# A minibinder for a UbiC transcription regulator-associated domain

The starting design is an 89-residue minibinder that pairs its strands with those of a UbiC transcription regulator-associated domain-containing protein from Micromonosporaceae.

Target sequence, possibly one domain of the protein: MRRRVLYANGEPTQIADSYYPWSIVRGDKALMRPEVGKGGSYSRLAELGYGPVRFTEDVTVRVPDDAEQRALELEATQPVFEIWHVAYAADDVPVEVCIHVMPGHLWTLKYDWDDVSAQDGP

Starting binder: MITFTLQKLPGTNKILITADDGTEAIVEDITKNQTTTLTTKDGVRLTVEVDAENNKLFLAVSGESGALKVSIDDVDKPFVLEVETEVEQ

Backbone model:
């Protein structure tokens, strides 16, 4: 698991946790280094033959749990986006799950796509 | 840890974007809708979109679908984004 916390002027604004299947991590422990950013993990996966070819995002709106309230400095009634971003290699093999917790008053979700099929919509 | 700083250049309509690795980008005119991207030496991206009508910036790190909402007035002083990473095996 890799955890990223985004701070704006010292205040926490997002928690993002990345999970990798054990069989992939066993092949390249560099994915677990603190200095590897999200874009860097996809390059490492591609080098191992697990390059992502498809992504999904599942968005849920909920109130934060106690740990999230402390970590993001939220009141219990301030809703968050919980986003499951899943990267798939060929043959629908999941290679990364990233779970984002984003305070709804700080973030907007933006989608922009062309008038073509096969893009993930809202 | 990766750090980005945004600051409006005094007396101008420009915002200087810097990363702690020395990379820079400039939002050339905050009175116009536009998008500016800074890519760090390690490939981390910060995208800054100007919404001039509403006096806002939308900040996105590494191509995430979500954007952090920031008032342009808040970048009259240095505005600092930090990405802290912790790894657990």
């Amino acid at each position: 698991m890799r955890r990223r916390v985004l701070y704006a002027n010292g205040e926490p604004t997002q928690i993002a946790d990345s999970y990798y299947p054990w069989s992939i991590v066993r092949g390249d422990k560099a994915l677990m280094r603190p200095e590897v950013g999200k874009g860097g993990s996809y390059s490492r996966l591609a080098e191992l033959g697990y390059g992502p070819v498809r992504f999904t995002e599942d968005v849920t709106v909920r109130v934060p749990d106690d740990a999230e309230q402390r970590a993001l400095e939220l009141e219990a009634t301030q809703p968050v986006f919980e986003i499951w971003h899943v990267a798939y290699a060929a043959d629908d093999v999941p290679v990364e799950v990233c779970i984002h917790v984003m305070p709804g008053h700080l973030w907007t979700l933006k989608y922009d796509w062309d008038d073509v099929s096969a893009q993930d919509g809202p | 840890m990766i750090t980005f700083t945004l600051q409006k250049l005094p007396g101008t309509n420009k915002i200087l974007i810097t990363a702690d690795d020395g990379t820079e980008a400039i939002v050339e005119d905050i009175t116009k809708n536009q998008t500016t991207t800074l890519t760090t030496k390690d490939g981390v991206r910060l995208t800054v979109e100007v919404d001039a009508e509403n006096n806002k910036l939308f900040l996105a790190v590494s191509g995430e679908s979500g954007a952090l909402k920031v008032s342009i007035d808040d970048v009259d002083k240095p505005f600092v984004l930090e990405v802290e990473t912790e790894v657990e095996q």

The binder's last strand and tail, from Phe79 to Glu88, run alongside target residues Met1 to Asn9. Another binder strand, carrying Ala67, Leu68 and Lys69, pairs with the target around Leu106 and Thr108. Nearby, binder Glu49 forms a salt bridge with target Lys110. However plausible they look, all structures and binding effects here are computed, not measured.

Each mutant is made from and compared with the baseline, the best design so far.

## 1. Positions 69 and 86

The binder takes arginine in place of Lys69 and aspartate in place of Glu86. Lys69 lies against target Leu106, Trp107 and Thr108, while Glu86 pairs its backbone with target Arg3.

Predicted affinity is higher, and both mutations enter the baseline. Arg69 adds hydrogen bonds to target Thr108 and the backbone of His105 and Trp107. Asp86 keeps its pairing, though the tail loses some contacts. Arginine's branched, donor-rich tip may explain the gain, but neither mutation is tested alone.

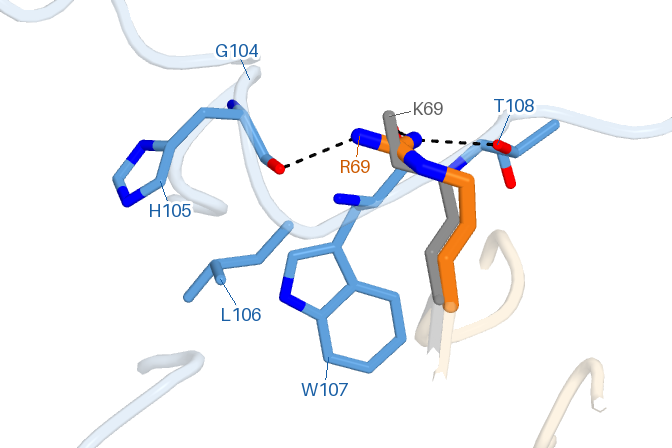
Arginine (orange) in place of binder Lys69 (gray), with target Gly104 to Thr108 (blue). Throughout, dashed lines are the polar contacts of just the one model drawn; a bond that most other predictions lack is treated as absent in the text.

## 2. Position 67

This mutant has glutamate in place of Ala67, whose backbone pairs with target Thr108.

The modelled interaction gets weaker. Glu67 keeps the pairing and rests against target Lys110 without forming a salt bridge, while binder Phe58 loses its contact with that lysine. The longer side chain may displace useful packing.

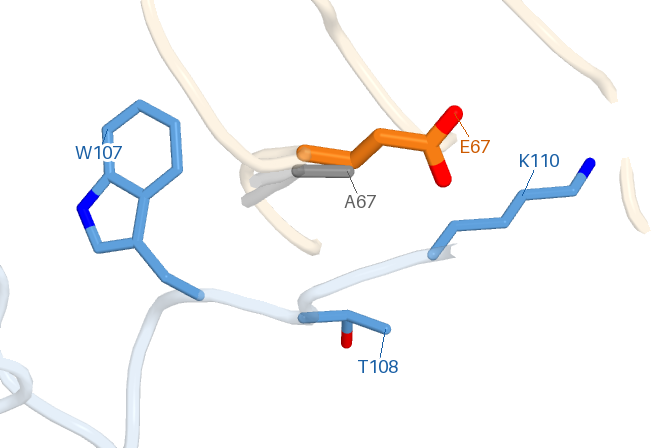
Glutamate in place of Ala67, with target Trp107, Thr108 and Lys110.

## 3. Position 85

The mutation is isoleucine in place of Thr85, which rests against target Arg4.

The mutant comes out behind in the prediction. The binder shifts, Ile85 only grazes target Leu6, and binder Phe79 leaves target Ala8 and Asn9. A larger, nonpolar group may fit poorly beside the arginine.

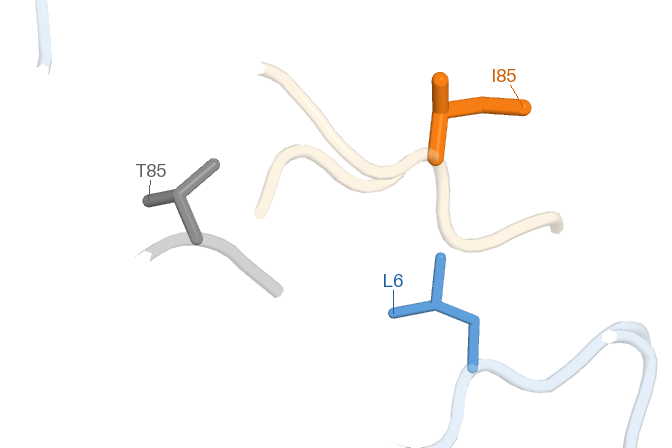
Isoleucine in place of Thr85 near target Leu6, with the old binder overlaid on the new pose.

## 4. Positions 63 and 80

Serine goes in place of Gly63, a loop residue with no lasting target contact, and isoleucine in place of Val80, whose backbone bonds to target Asn9.

By the model, this mutant is far less likely to bind, and it has no reliable placement. The loop may need a backbone shape that glycine adopts easily, although Ile80 could also contribute.

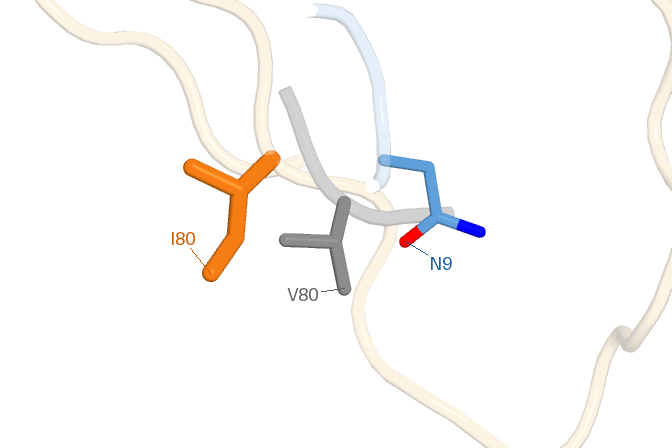
Isoleucine in place of Val80, with target Asn9.

## 5. Positions 49 and 79

This mutant carries glutamine in place of Glu49 and leucine in place of Phe79. Glu49 makes the salt bridge to target Lys110, and Phe79 covers target Ala8 and Asn9.

Predicted affinity is lower. Gln49 offers the lysine only a neutral hydrogen bond, Leu79 just brushes Asn9, and binder Leu81 loses target Leu6. Either the missing charge or the reduced packing could be responsible.

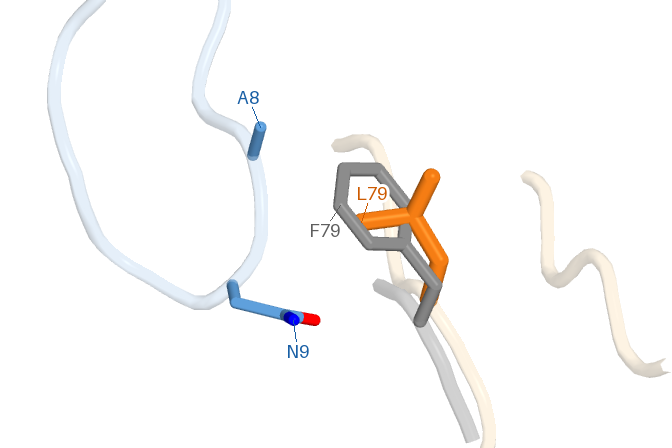
Leucine in place of Phe79 in the double mutant, with target Ala8 and Asn9.

## 6. Position 79

Here the only mutation is leucine in place of Phe79, the ring over target Ala8 and Asn9.

Predicted affinity is about the same, and the baseline stays. Leu79 again hardly reaches Asn9, while binder Leu81 and Arg69 lose packing against target Leu6 and Leu106, respectively. Since this costs little, the previous mutant's loss probably comes from removing Glu49's charge.

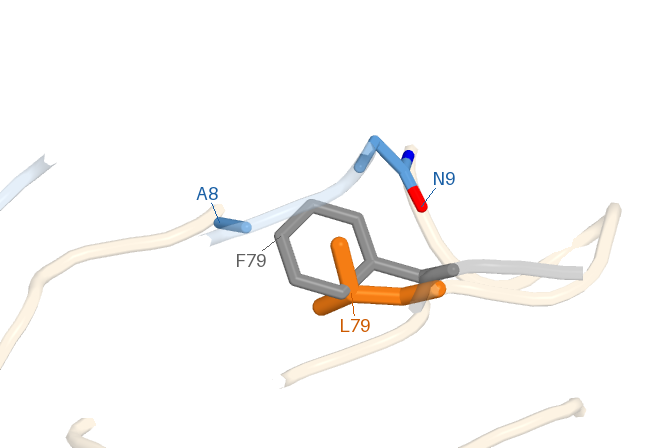
Leucine in place of Phe79 alone, with target Ala8 and Asn9.

## 7. Positions 65 and 82

The binder takes tyrosine in place of Ser65, which hydrogen-bonds to target Glu57, and arginine in place of Glu82, whose backbone pairs with target Tyr7.

The modelled interaction is essentially unchanged, so neither is kept. Tyr65 bonds to target Gln14, Glu57 and Tyr111 and nestles against Ile83, His100, Met102 and Leu109. Arg82 leans on Tyr7, which loses its hydrogen bond to binder Glu84. Gains and losses may cancel; a larger contact area need not improve the prediction.

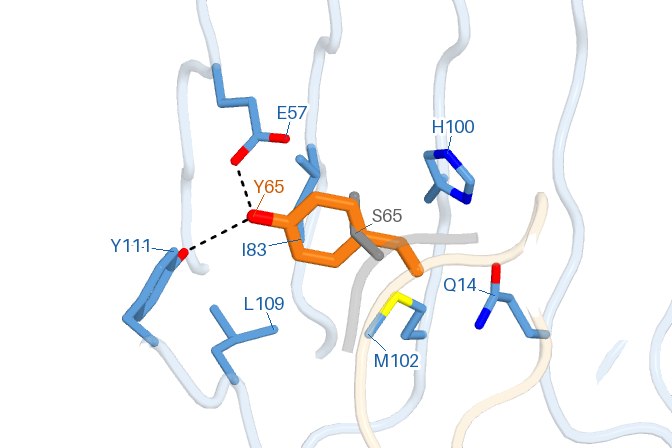
Tyrosine in place of Ser65, with target Gln14, Glu57, Ile83, His100, Met102, Leu109 and Tyr111.

## 8. Positions 63 and 82

The mutations are tryptophan in place of Gly63, which makes no regular target contact, and phenylalanine in place of Glu82, the backbone partner of target Tyr7.

The mutant is predicted to bind far more weakly, and no dependable pose emerges. As with serine at position 63, losing glycine may strain the loop, but Phe82's share is unknown.

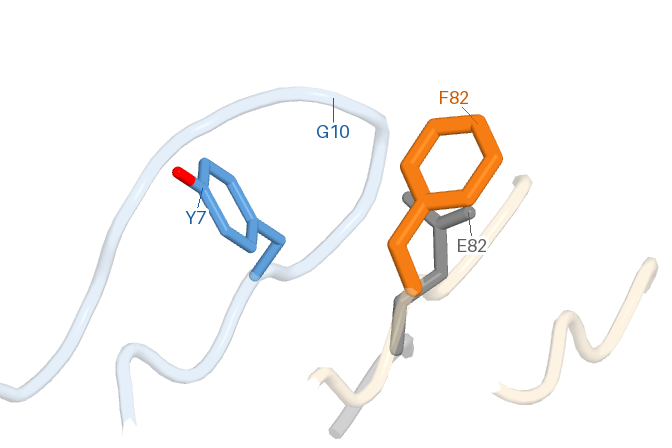
Phenylalanine in place of Glu82, with target Tyr7 and Gly10.

## 9. Positions 49 and 79

Tyrosine goes in place of Glu49, the charge partner of target Lys110, and methionine in place of Phe79, which lies on target Ala8 and Asn9.

Predicted affinity is much lower. Tyr49 touches the lysine without a salt bridge, Met79 only skims Ala8 and Asn9, and binder Leu81 loses target Leu6, though the tail regains some contacts. Since Leu79 sheds similar packing harmlessly, position 49 is the likelier cause.

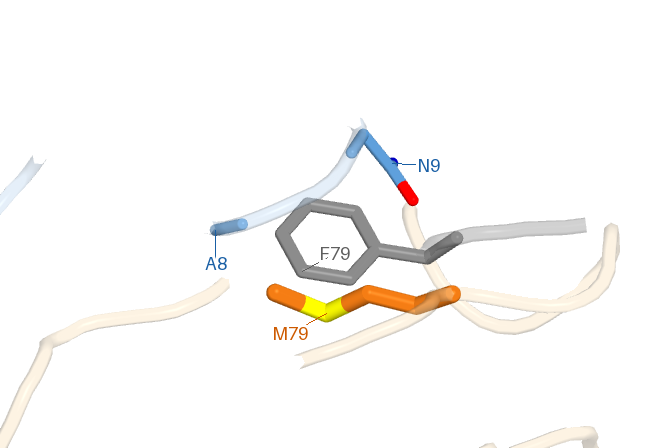
Methionine in place of Phe79, with target Ala8 and Asn9.

## 10. Positions 63 and 89

This mutant has valine in place of Gly63, which has no settled target partner, and glutamate in place of Gln89, which grazes target Met1.

It comes out far behind in the prediction, with its placement uncertain. Serine, tryptophan and valine at position 63 all accompany large losses, suggesting that glycine matters, although each comes with another mutation.

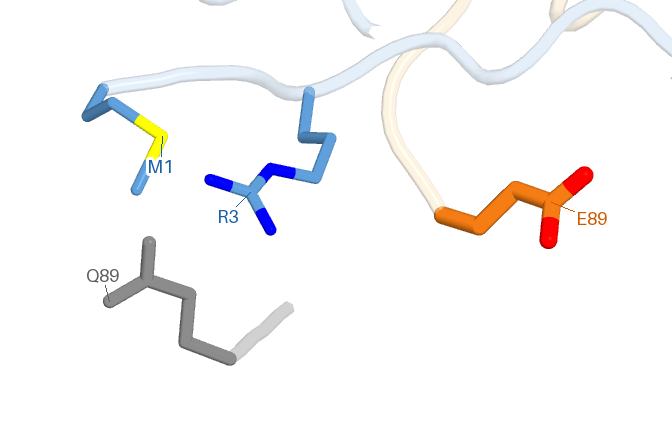
Glutamate in place of Gln89, overlaid on the earlier pose, with target Met1 and Arg3.

## 11. Positions 49 and 82

The binder takes valine in place of Glu49, which bridges to target Lys110, and aspartate in place of Glu82, which pairs with target Tyr7.

The modelled interaction gets much weaker. Val49 makes no lasting contact, while Asp82 keeps the backbone pairing and binder Glu64 gains a hydrogen bond to target His100. The missing salt bridge is again the likeliest reason, though aspartate also tends to suit strands poorly.

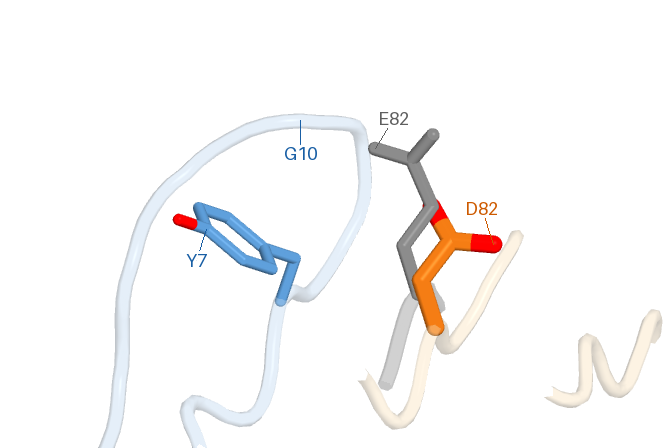
Aspartate in place of Glu82, with target Tyr7 and Gly10.

## 12. Position 83

The mutation is alanine in place of Val83, which in the baseline sits against target Leu6.

Predicted affinity is far lower, and the model cannot place the binder with confidence. This single mutation shows how sensitive the position is. Alanine probably leaves a gap in the hydrophobic packing, and it favors strands less than valine does.

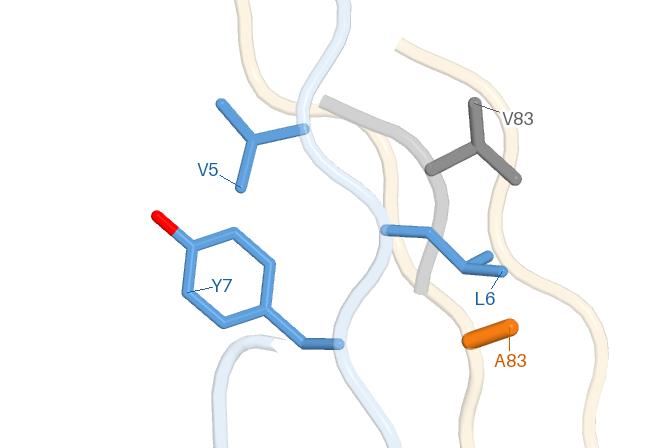
Alanine in place of Val83, overlaid on the earlier pose, with target Val5, Leu6 and Tyr7.

## 13. Positions 68 and 79

Aspartate goes in place of Leu68 and valine in place of Phe79. Leu68 nests among target Thr13, Leu106 and Trp107, while Phe79 covers target Ala8 and Asn9.

The mutant is less likely to bind, by the model. It adopts a different pose, with Asp68 forming a salt bridge to target Arg4 and Val79 touching Ala8. The largely nonpolar patch around Leu68 probably disfavors a charge.

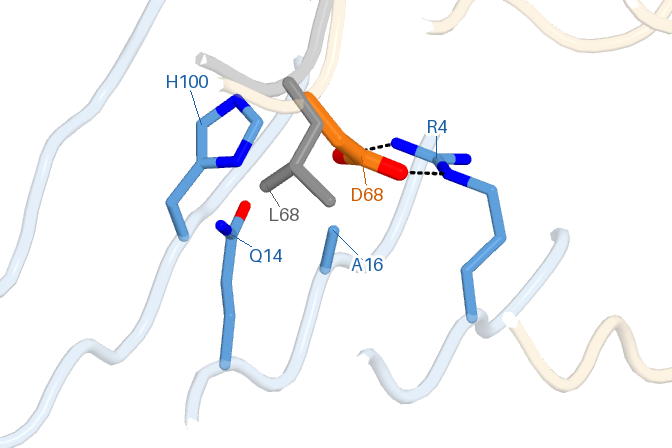
Aspartate in place of Leu68, with the old binder overlaid on the new pose beside target Arg4, Gln14, Ala16 and His100.

## 14. Positions 68 and 69

This mutant carries asparagine in place of Leu68 and lysine in place of Arg69. Leu68 touches target Thr13, Leu106 and Trp107, and Arg69 hydrogen-bonds along target His105 to Thr108.

It is predicted to bind much more weakly and has no trustworthy pose. Losing nonpolar packing and arginine's hydrogen bonds together may unseat this strand, but the effects cannot be separated.

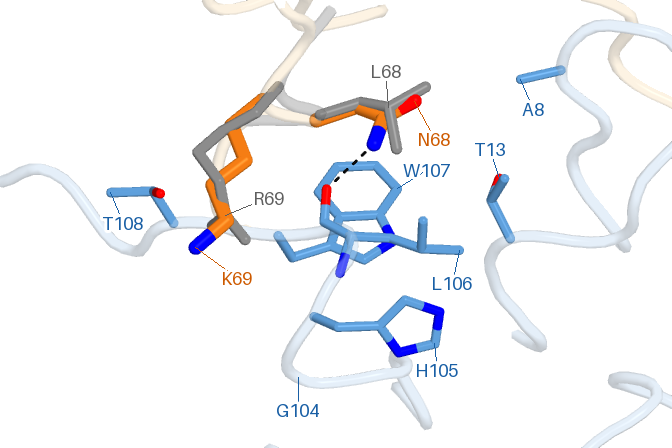
Lysine in place of Arg69 and asparagine in place of Leu68, with target Ala8, Thr13 and Gly104 to Thr108.

## 15. Positions 68 and 84

The mutations are valine in place of Leu68 and aspartate in place of Glu84. Leu68 meets target Thr13, Leu106 and Trp107; Glu84 pairs with target Val5 and hydrogen-bonds to Tyr7.

Predicted affinity is much lower. The binder shifts, Val68 reaches only Trp107, and Asp84 trades its old partners for target Leu6 and a salt bridge to Arg4. Binder Asp86 also bridges to target Arg2. The new charge pairs apparently cannot replace the lost packing and strand pairing.

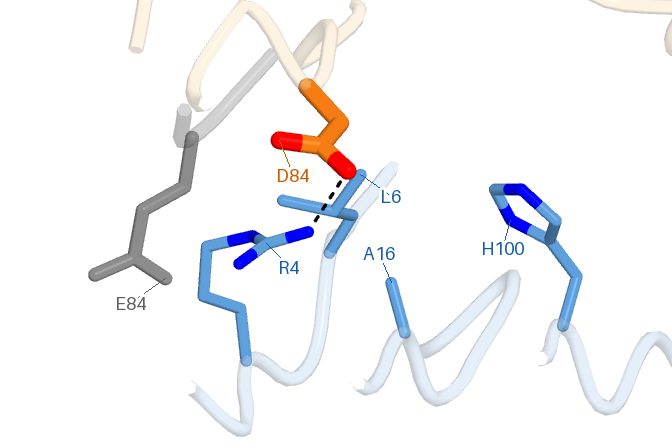
Aspartate in place of Glu84, with the old binder overlaid on the new pose beside target Arg4, Leu6, Ala16 and His100.

## 16. Positions 64 and 82

The binder takes isoleucine in place of Glu64 and arginine in place of Glu82. Glu64 lightly touches target Arg4, Gln14, His100 and Trp107, and Glu82 pairs with target Tyr7.

The modelled interaction gets far weaker, leaving no clear pose. Arg82 is tolerated in mutant 7, so suspicion falls on Ile64, which may suit neither the loop nor its mostly polar surroundings.

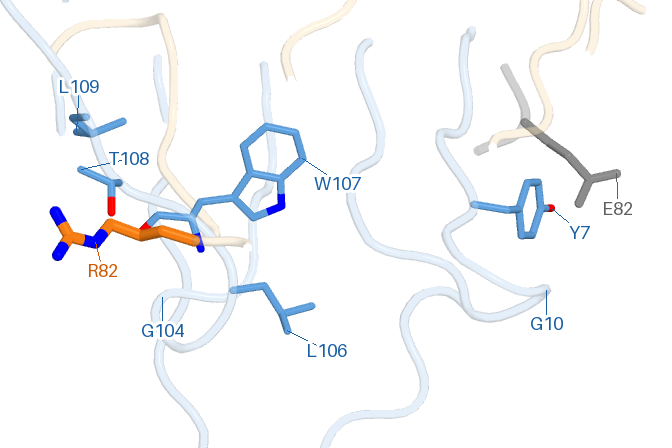
Arginine in place of Glu82, overlaid on the earlier pose, with target residues including Tyr7, Gly10 and Trp107.

## 17. Positions 68 and 87

Isoleucine goes in place of both Leu68, which rests on target Thr13, Leu106 and Trp107, and Val87, which brushes target Arg3.

The mutant comes out far behind in the prediction. Ile68 keeps Thr13 and Trp107 but swaps Leu106 for target Leu6, and binder Arg69 also stops packing against Leu106. Ile87 reaches target Arg33 and Pro34. Leucine's shape may matter, but the contacts do not fully explain so large a loss.

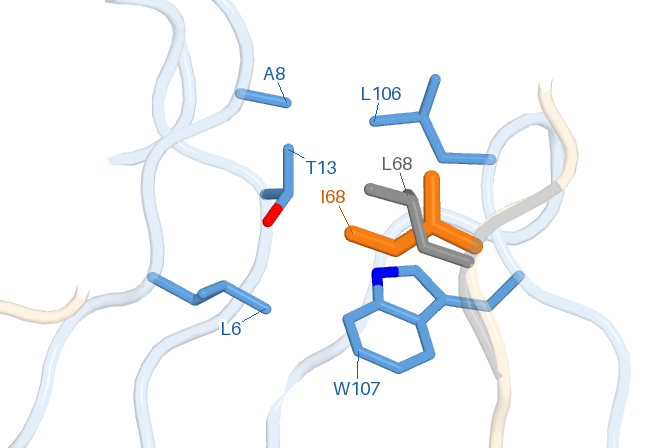
Isoleucine in place of Leu68, with target Leu6, Ala8, Thr13, Leu106 and Trp107.

## 18. Position 59

This mutant has histidine in place of Leu59, which only just reaches target Trp107.

By the model, it is much less likely to bind. His59 has no persistent target contact, the pose shifts, and binder Phe58, Arg69 and Val80 lose contacts, though others form. Leu59 may support the interface from within the binder, where a polar ring would fit badly.

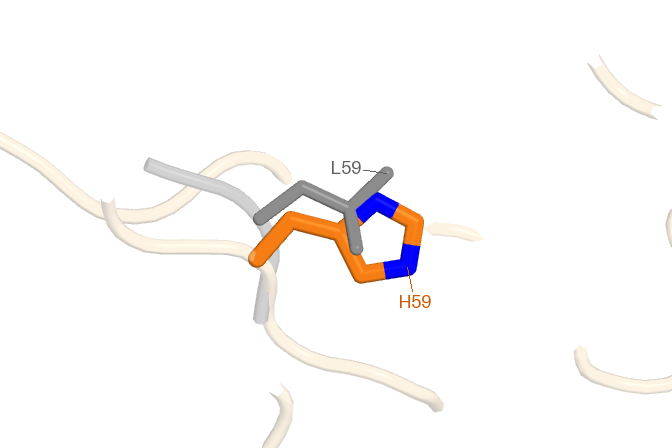
Histidine in place of Leu59, with no target residue near enough to draw.

## 19. Position 83

The mutation is leucine in place of Val83, which lies against target Leu6.

The mutant is predicted to bind more tightly and becomes the baseline. Leu83 touches the same Leu6, so no new partner explains the gain. Given the loss with alanine, the longer side chain probably fills the space better.

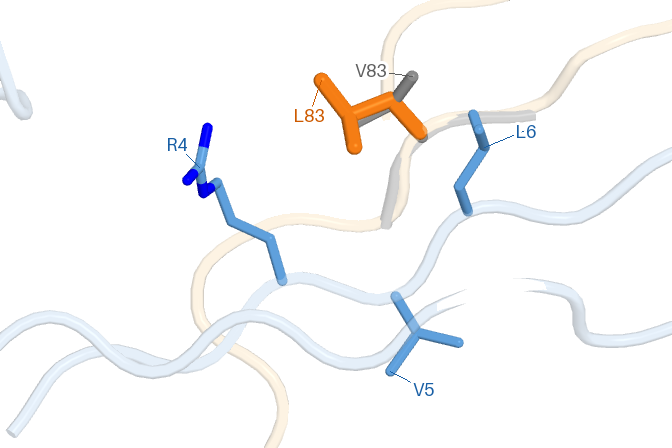
Leucine in place of Val83, with target Arg4, Val5 and Leu6.

## What this target wants from a binder

The best design is mutant 19, with arginine in place of Lys69, leucine in place of Val83 and aspartate in place of Glu86. Its predicted affinity is far higher than the starting design's, and its interface is modelled with confidence.

Final binder: MITFTLQKLPGTNKILITADDGTEAIVEDITKNQTTTLTTKDGVRLTVEVDAENNKLFLAVSGESGALRVSIDDVDKPFVLELETDVEQ

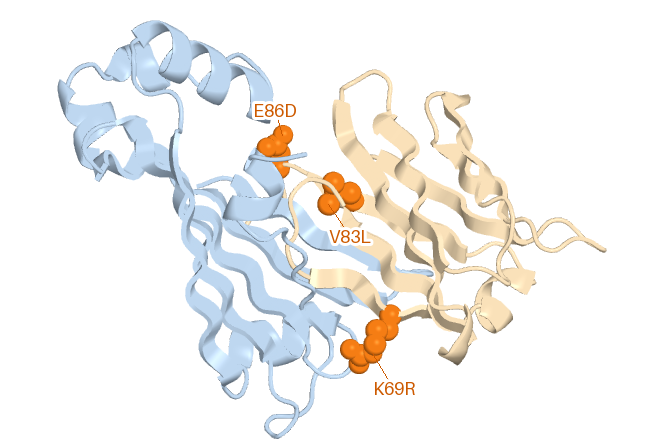
The final complex, with the target pale blue, the binder pale orange and the mutated side chains as orange spheres.

The predictions favor backbone pairing along two stretches: binder residues 80 to 87 with target Arg3 to Asn9, and binder residues 67 to 69 with target Leu106 to Thr108. The clearest side-chain preference is leucine at 83, against target Leu6. Double mutants also point to leucine at 68 against target Leu106 and Trp107, arginine at 69 to bond with the target backbone, and a negative charge at 49 facing target Lys110.

Behind these contacts, the predictions favor keeping binder Leu59 and probably Gly63 and Glu64. Position 79 accepts leucine, and Tyr65 with Arg82 is tolerated. They argue against shrinking residue 83, making 68 polar or branched near the backbone, neutralizing 49, placing glutamate at 67 or isoleucine at 85, and gaining salt bridges at the expense of packing and strand pairing.